Biochemist: An arginine stands out among the hydrophobic side chains on one helical face of our target, a B12-binding domain-containing protein from Desulfosporosinus. The binder is a nanobody, and numbering runs sequentially along each chain, without an antibody scheme.

Target sequence: MSNYYEEISQNVITGQLDRVTQLTQQAIDAGNDPVEIINQGLILGMSVVGARFKSGQMFVPEVLMSARSMTAGMDMVKPLILSEDIPS

Starting nanobody: QVQLVESGGGLVQAEGSLRLSCLVSGDVGNILLIGWYRQAPGKQREFVARIVLLDIIDYADSVRGRFTISKDNSKKTLYLQMGSLQPEDTAVYYCRLDSRGEYWGQGTQVTVSS

Backbone model:
Amino acid sequence: MSNYYEEISQNVITGQLDRVTQLTQQAIDAGNDPVEIINQGLILGMSVVGARFKSGQMFVPEVLMSARSMTAGMDMVKPLILSEDIPS
Amino acid sequence: QVQLVESGGGLVQAEGSLRLSCLVSGDVGNILLIGWYRQAPGKQREFVARIVLLDIIDYADSVRGRFTISKDNSKKTLYLQMGSLQPEDTAVYYCRLDSRGEYWGQGTQVTVSS
Repeated sequence: MSNYYEEISQNVITGQLDRVTQLTQQAIDAGNDPVEIINQGLILGMSVVGARFKSGQMFVPEVLMSARSMTAGMDMVKPLILSEDIPS
Repeated sequence: QVQLVESGGGLVQAEGSLRLSCLVSGDVGNILLIGWYRQAPGKQREFVARIVLLDIIDYADSVRGRFTISKDNSKKTLYLQMGSLQPEDTAVYYCRLDSRGEYWGQGTQVTVSS
């Protein structure tokens, strides 16, 4: 149940851009809801990063790598939401 | 293509105030960091103030309490309100934006005279 979302979140936190895109594609291919991939995987991971930045446990270079990893995943998922709105 | 255009720099006397603007144009995508950096002659560029992950505001210790960063999303503009200016604030101020890539403006000169 939590394999894709939890793994995406953890790899966003650690700034593993290639793993985030790989896991995001796997989640898409497995038929997971794009909105859930975003909210439960990508954004949830960044909420942890934001808290660590506020507390001084992460610094800007690491935060940006996490944020770029999240954004790479978001760019893969957003078109799926928009294209489903367009065909109607 | 993303463009950042700073304005509002100039000559101001010590203890004075100045407001910088940075107009953002082009398709930026999701903004991860937007902020102000500065470079004095012969010095390395240094962080001044930034907004991280939408709403986390961060200031360099040297400007905390004197400068205020803000943005107006409807105008696609980032601001830096600078108060209690001192000669050591003299620098070229750059707008920085991180989204799909890292983008910089060409800078605006701020000169604080005594």

How do they meet?

Structural biologist: Every structure and outcome here is a computed prediction, with no laboratory measurement behind it. In the binder's CDR1, L32 rests against target A67 and R68, and L33 against L64. In CDR2, L53 meets target M46 and V63, R50 meets V60, and V52, I56 and D58 gather around target F53. From CDR3, D98 forms a salt bridge to that target arginine, R68.

Biochemist: Taking this as the working design, what comes of mutating the binder from I to V at position 56, R to S at position 100 and E to P at position 102?

Structural biologist: The mutant scores far below the start. I56 lay against target G50, F53 and K54, while R100 and E102 in CDR3 had no stable partners. Now the binder cannot be placed reliably. Valine may cover too little, or proline may distort CDR3, but the effects cannot be separated.

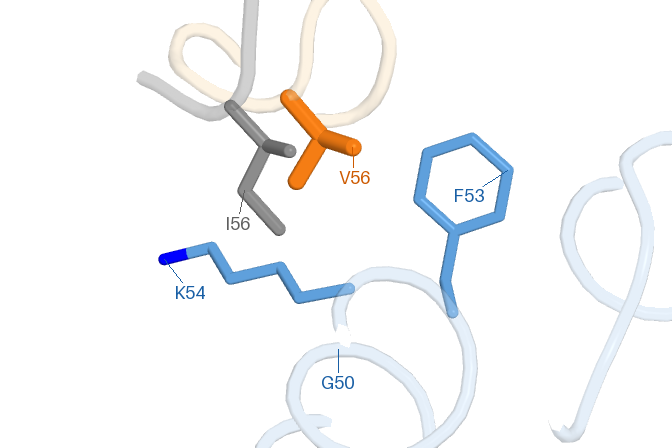
I to V at position 56, with the old side chain in gray, the new in orange, and target G50, F53 and K54 in blue. Dashes in these pictures mark polar contacts in a single prediction; the text follows the consensus of the predictions, so the two can differ.

Biochemist: What about S to R at position 99?

Structural biologist: The modelled interface deteriorates sharply. This CDR3 serine only grazed target R68, and the mutant has no dependable binding orientation. A long, positive side chain may be repelled by that arginine.

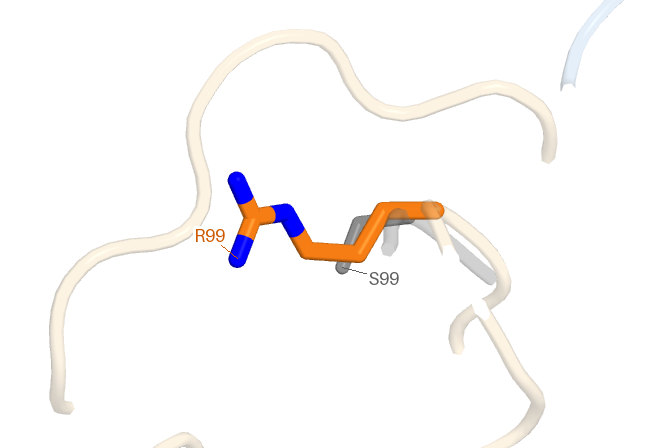
S to R at position 99, overlaid on the working design's pose.

Biochemist: And R to Y at position 50, D to I at position 58 and R to T at position 96?

Structural biologist: Together they are predicted to impair binding. Binder R50 touched target V60, D58 touched F53, and R96 had no steady contact. Less polar replacements might seem suited to those hydrophobic partners, yet the placement becomes uncertain, and the contacts don't say why.

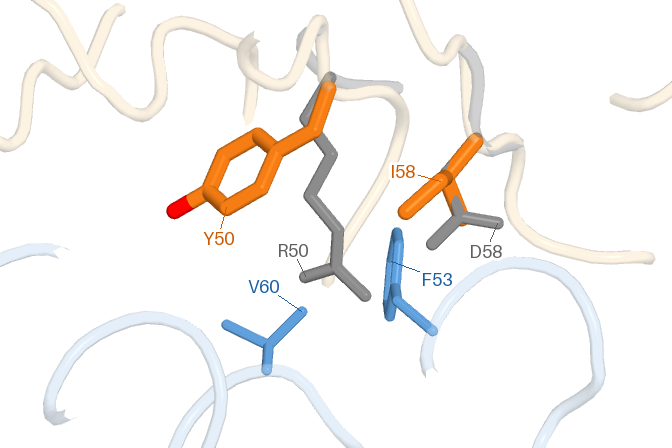
D to I at position 58 and R to Y at position 50, overlaid near target F53 and V60.

Biochemist: How does L to I at position 53 fare?

Structural biologist: It scores far below the working design. Leucine fitted against target M46 and V63, whereas isoleucine yields no convincing complex. The two are the same size, so branching nearer the backbone may be awkward in a tight space.

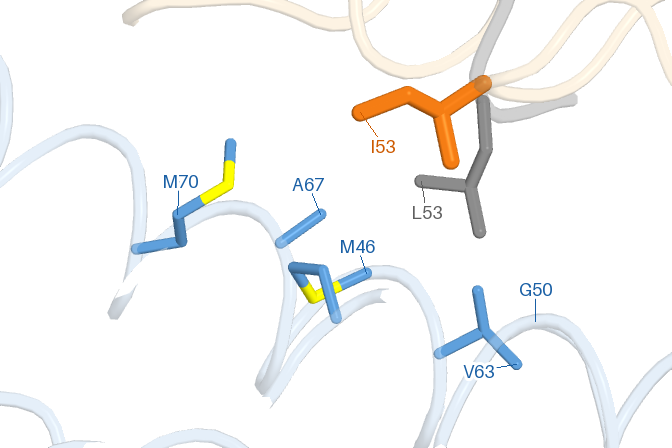
L to I at position 53, overlaid near target M46, V63 and A67.

Biochemist: Suppose we combine N to L at position 30, L to E at position 33 and L to F at position 53.

Structural biologist: That is predicted to impair binding severely. N30 brushed target K78, L33 met L64, and L53 met M46 and V63, but no clear arrangement survives. A charge beside target L64 or a bulky ring beside M46 could each contribute.

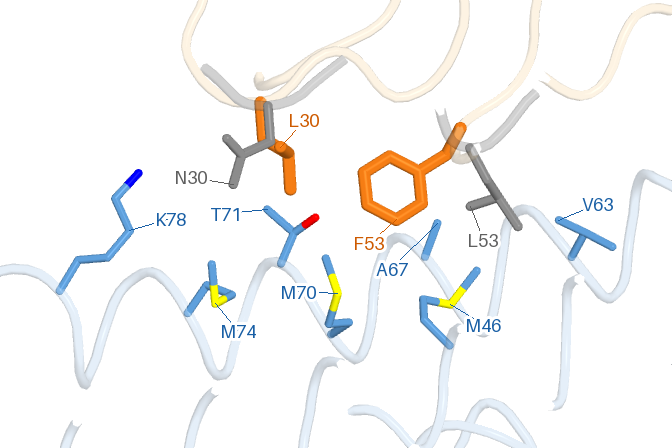
L to F at position 53 and N to L at position 30, with target M46, V63, M74 and K78.

Biochemist: And N to L at position 30 alone?

Structural biologist: This mutant scores below the working design. The light contact with target K78 gives way to an uncertain pose. Leucine cannot hydrogen bond through its side chain, though so faint a contact explains little.

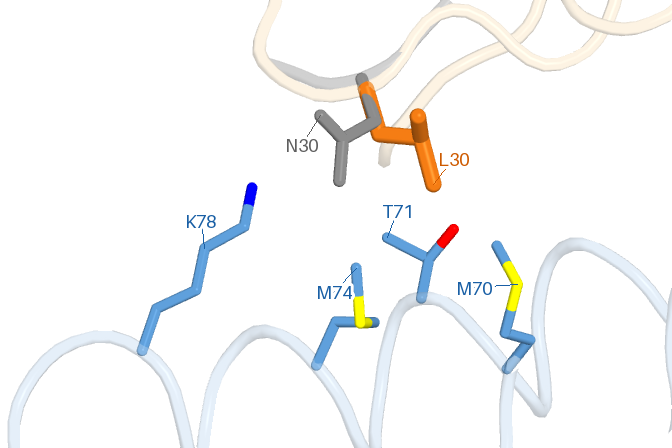
N to L at position 30, overlaid near target T71, M74 and K78.

Biochemist: What of L to R at position 32, R to Q at position 50 and S to D at position 99?

Structural biologist: The modelled interface deteriorates greatly. L32 lay on target A67 and R68, R50 on V60, and S99 skimmed R68. The mutant finds no settled position. I suspect the new arginine's charge beside target R68, but that mutation isn't isolated.

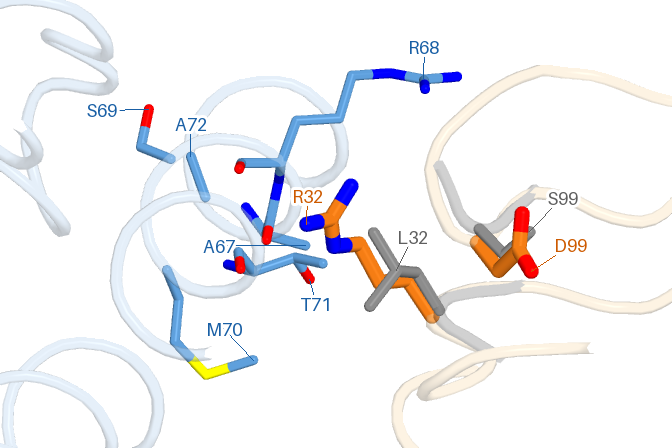
L to R at position 32 and S to D at position 99, overlaid near target A67, R68 and T71.

Biochemist: What does L to A at position 53 do?

Structural biologist: It is predicted to improve binding, and becomes the working design. Alanine keeps the contact with target M46 and gives up V63. The binder shifts, bringing its N30 against target M74 and K78 and into a hydrogen bond with D75. The smaller side chain probably lets the nanobody reseat, so trimming CDR2 gains contacts in CDR1.

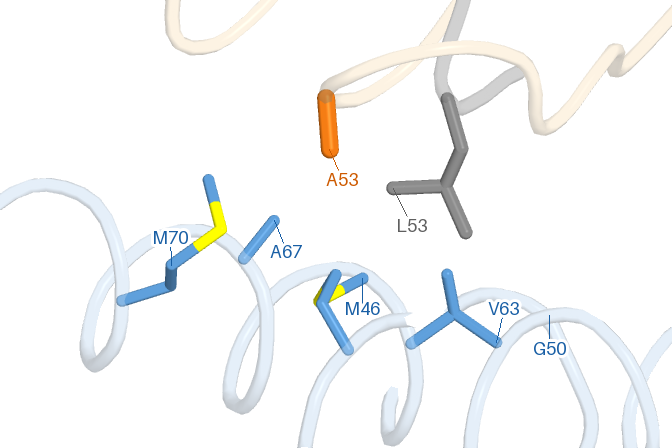
L to A at position 53, with target M46, V63 and A67.

Biochemist: With that alanine in place, how about L to M at position 32?

Structural biologist: The modelled interface improves, and the methionine is carried forward. Like leucine, it lies against target A67 and R68. Its flexible, unbranched chain may follow that surface more closely, though the unchanged partners leave the reason open.

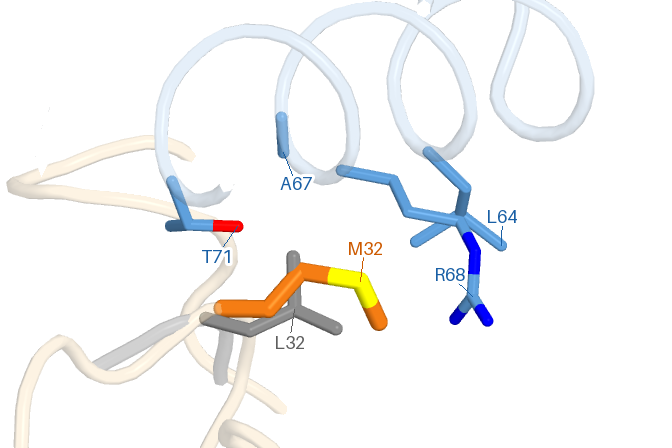
L to M at position 32, with target L64, A67, R68 and T71.

Biochemist: And N to W at position 30?

Structural biologist: It scores about level with the working design, so asparagine stays. By now N30 touches target T71, M74 and K78 and hydrogen bonds to D75 and K78. Tryptophan drops those bonds and lies on M70, T71 and M74, while binder M32 also reaches T71. Added packing apparently offsets the lost polar contacts.

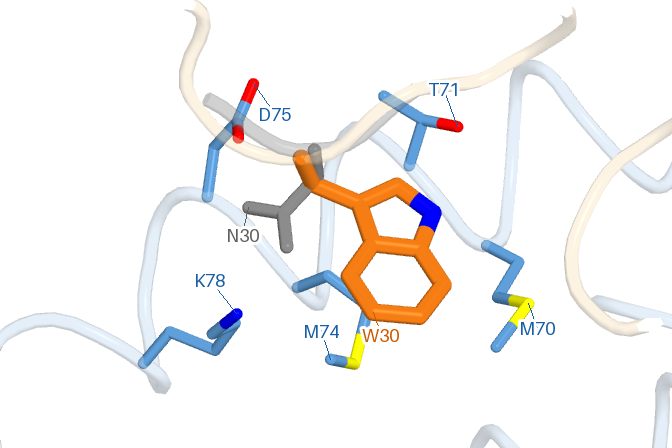
N to W at position 30, with target M70, T71, M74, D75 and K78.

Biochemist: What about N to K at position 30?

Structural biologist: Lysine is predicted to impair binding greatly. Where asparagine bonded to target D75 and K78, there is now no trustworthy pose. Lysine could in principle pair with D75, but it may be repelled by K78, and it lacks tryptophan's broad packing surface.

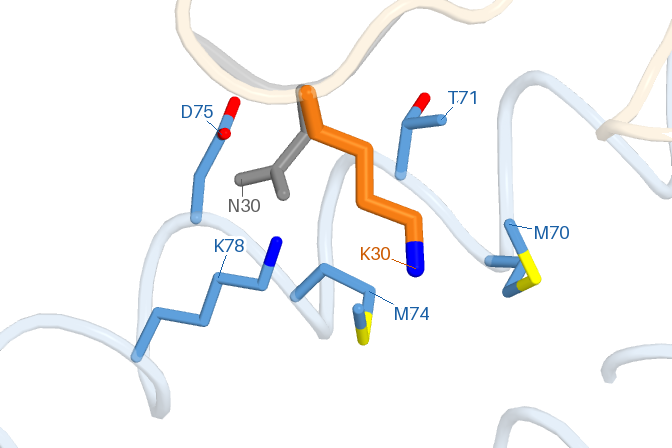
N to K at position 30, overlaid near target M74, D75 and K78.

Biochemist: Over in CDR2, what follows from D to V at position 58?

Structural biologist: The mutant scores far below the working design. D58 sits against target V60 at this stage, and with valine the docking becomes unreliable. That contact doesn't explain the loss. A hydrophobic neighbor is evidently not reason enough to replace an aspartate.

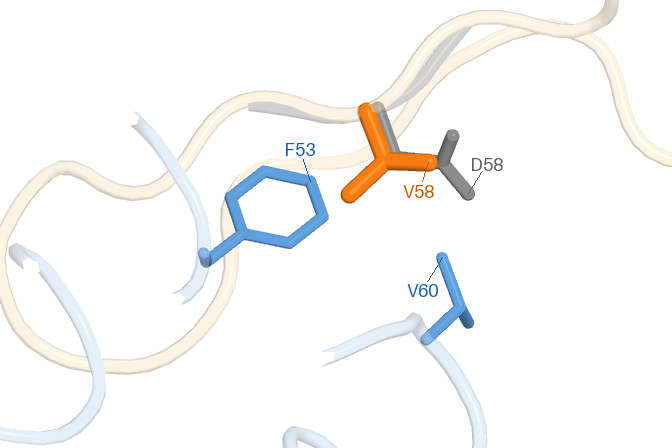
D to V at position 58, with target F53 and V60.

Biochemist: Take R to E at position 50, I to A at position 56 and R to Y at position 100.

Structural biologist: The modelled interface deteriorates badly. In the working design, R50 only skims target V60 and L64, but I56 covers G50, F53 and V63, and R100 now has a salt bridge to D75. The mutant has no well-defined placement. Shrinking a hydrophobic contact and removing a charge pair could both matter.

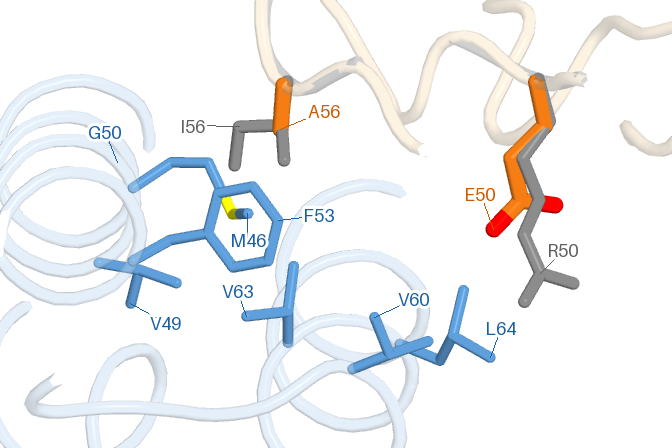
I to A at position 56 and R to E at position 50, overlaid near target G50, F53, V60 and V63.

Biochemist: And L to R at position 33?

Structural biologist: That scores far below the working design. L33 now makes only glancing contact with target L64, yet arginine leaves the complex unresolved. A large, charged group may be hard to accommodate between target L64 and the positive R68.

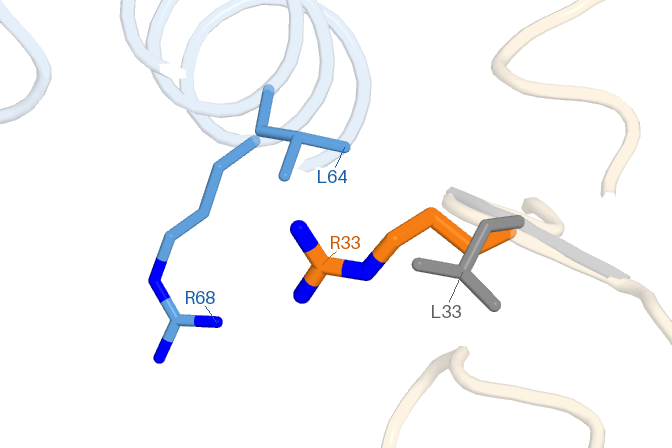
L to R at position 33, overlaid near target L64 and R68.

Biochemist: How does I to Y at position 31 turn out?

Structural biologist: It is predicted to impair binding severely. Isoleucine hardly reaches target T71, and tyrosine gives no credible pose. The contacts offer little explanation, though isoleucine might help shape CDR1.

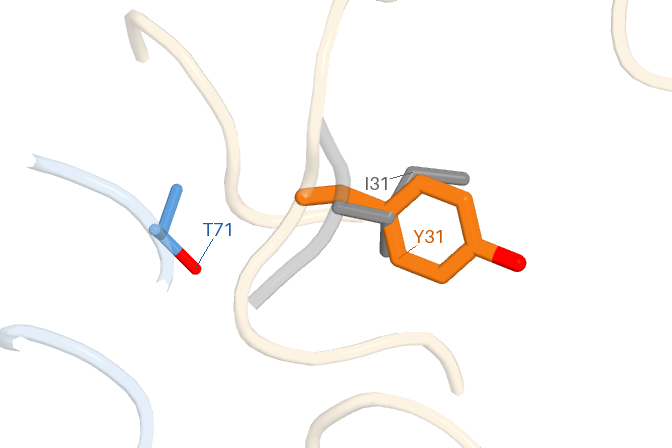
I to Y at position 31, with target T71.

Biochemist: What about V to I at position 52, I to E at position 57 and D to E at position 98?

Structural biologist: This mutant scores above the working design, and all three mutations are kept. V52 was touching target L64, and I52 reaches both V63 and L64. Binder position 57 grazes target F53 before and after. D98 had lost its steady contact, and E98 restores the salt bridge to target R68. An extra carbon's reach at 52 and 98 plausibly helps, but no mutation can take the credit alone.

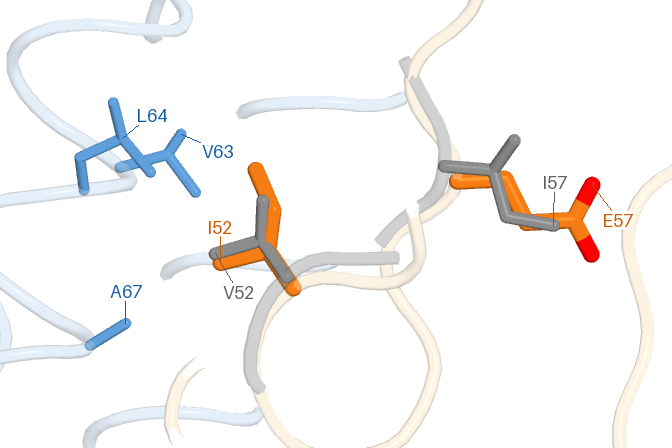
V to I at position 52 and I to E at position 57, with target V63, L64 and A67.

Biochemist: And G to S at position 29, I to F at position 31 and A to W at position 53?

Structural biologist: The modelled interface deteriorates steeply. S29 brushes target K78 where glycine had no partner, and F31 loses isoleucine's faint touch on T71. W53 extends from alanine's partner, target M46, to I43, S47 and M70. The binder moves, and although its D58 gains target V60, N30 loses M74 and the hydrogen bond to K78, and M32 loses R68. The tryptophan may gain its contacts by levering CDR1 out of place, though the other mutations could contribute.

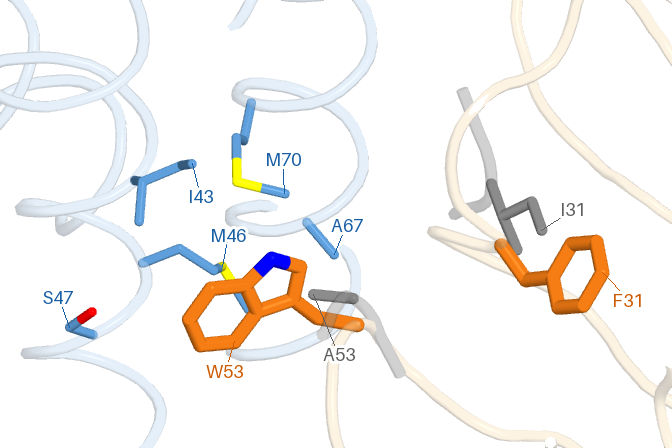
A to W at position 53 and I to F at position 31, with target I43, M46, S47 and M70.

Biochemist: What happens with M to I at position 32?

Structural biologist: Predicted binding is essentially unchanged, so methionine stays. Isoleucine keeps target A67 and R68 and adds T71. The position seems to accept several hydrophobic shapes, so lack of branching alone cannot explain methionine's advantage over leucine.

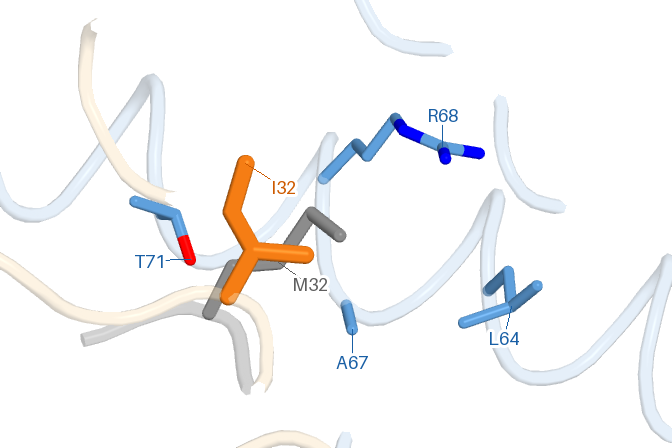
M to I at position 32, with target L64, A67, R68 and T71.

Biochemist: And I to E at position 56?

Structural biologist: It scores far below the working design. Isoleucine nestles among target V49, G50, F53 and V63, while glutamate leaves the binder without a reliable position. Burying a carboxylate on that nonpolar patch would probably cost hydration with little in return.

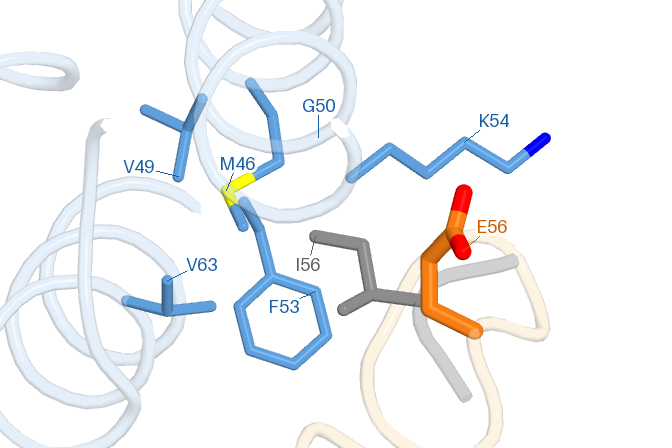
I to E at position 56, with target V49, G50, F53 and V63.

Biochemist: Which design comes out best overall?

Structural biologist: The one carrying L to M at position 32, V to I at position 52, L to A at position 53, I to E at position 57 and D to E at position 98. It scores far above the start, and its interface is predicted with confidence.

Final sequence: QVQLVESGGGLVQAEGSLRLSCLVSGDVGNIMLIGWYRQAPGKQREFVARIIALDIEDYADSVRGRFTISKDNSKKTLYLQMGSLQPEDTAVYYCRLESRGEYWGQGTQVTVSS

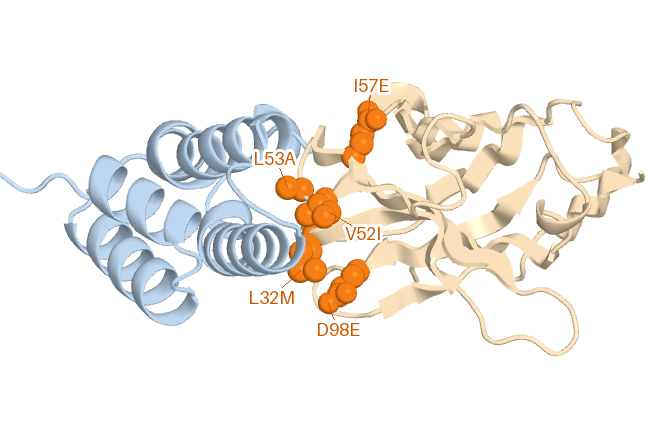
The final complex, with the target pale blue, the binder pale orange, and side chains that differ from the start as orange spheres.

Biochemist: So what does this target want from a binder?

Structural biologist: The predictions favor a hydrophobic center with closely matched sizes. Binder I56 covers target V49, G50, F53 and V63, I52 meets V63 and L64, and L54 meets I43 and S88. Binder position 53 does best with a small alanine against target M46, and position 32 with methionine or isoleucine against A67 and R68.

Around that center they favor complementary polar groups: binder E98 pairs with target R68, and binder R100 with target D75. Binder N30 rests on target M74 and hydrogen bonds to D75 and K78, although tryptophan serves about as well.

In the binder, they disfavor glutamate at 56, lysine or leucine at 30, arginine at 33 or 99, and isoleucine at 53, where aromatic rings also fare poorly, though only in combined mutants. Tyrosine at 31 and valine at 58 are also best avoided, even though the residues they replace make little contact with the target.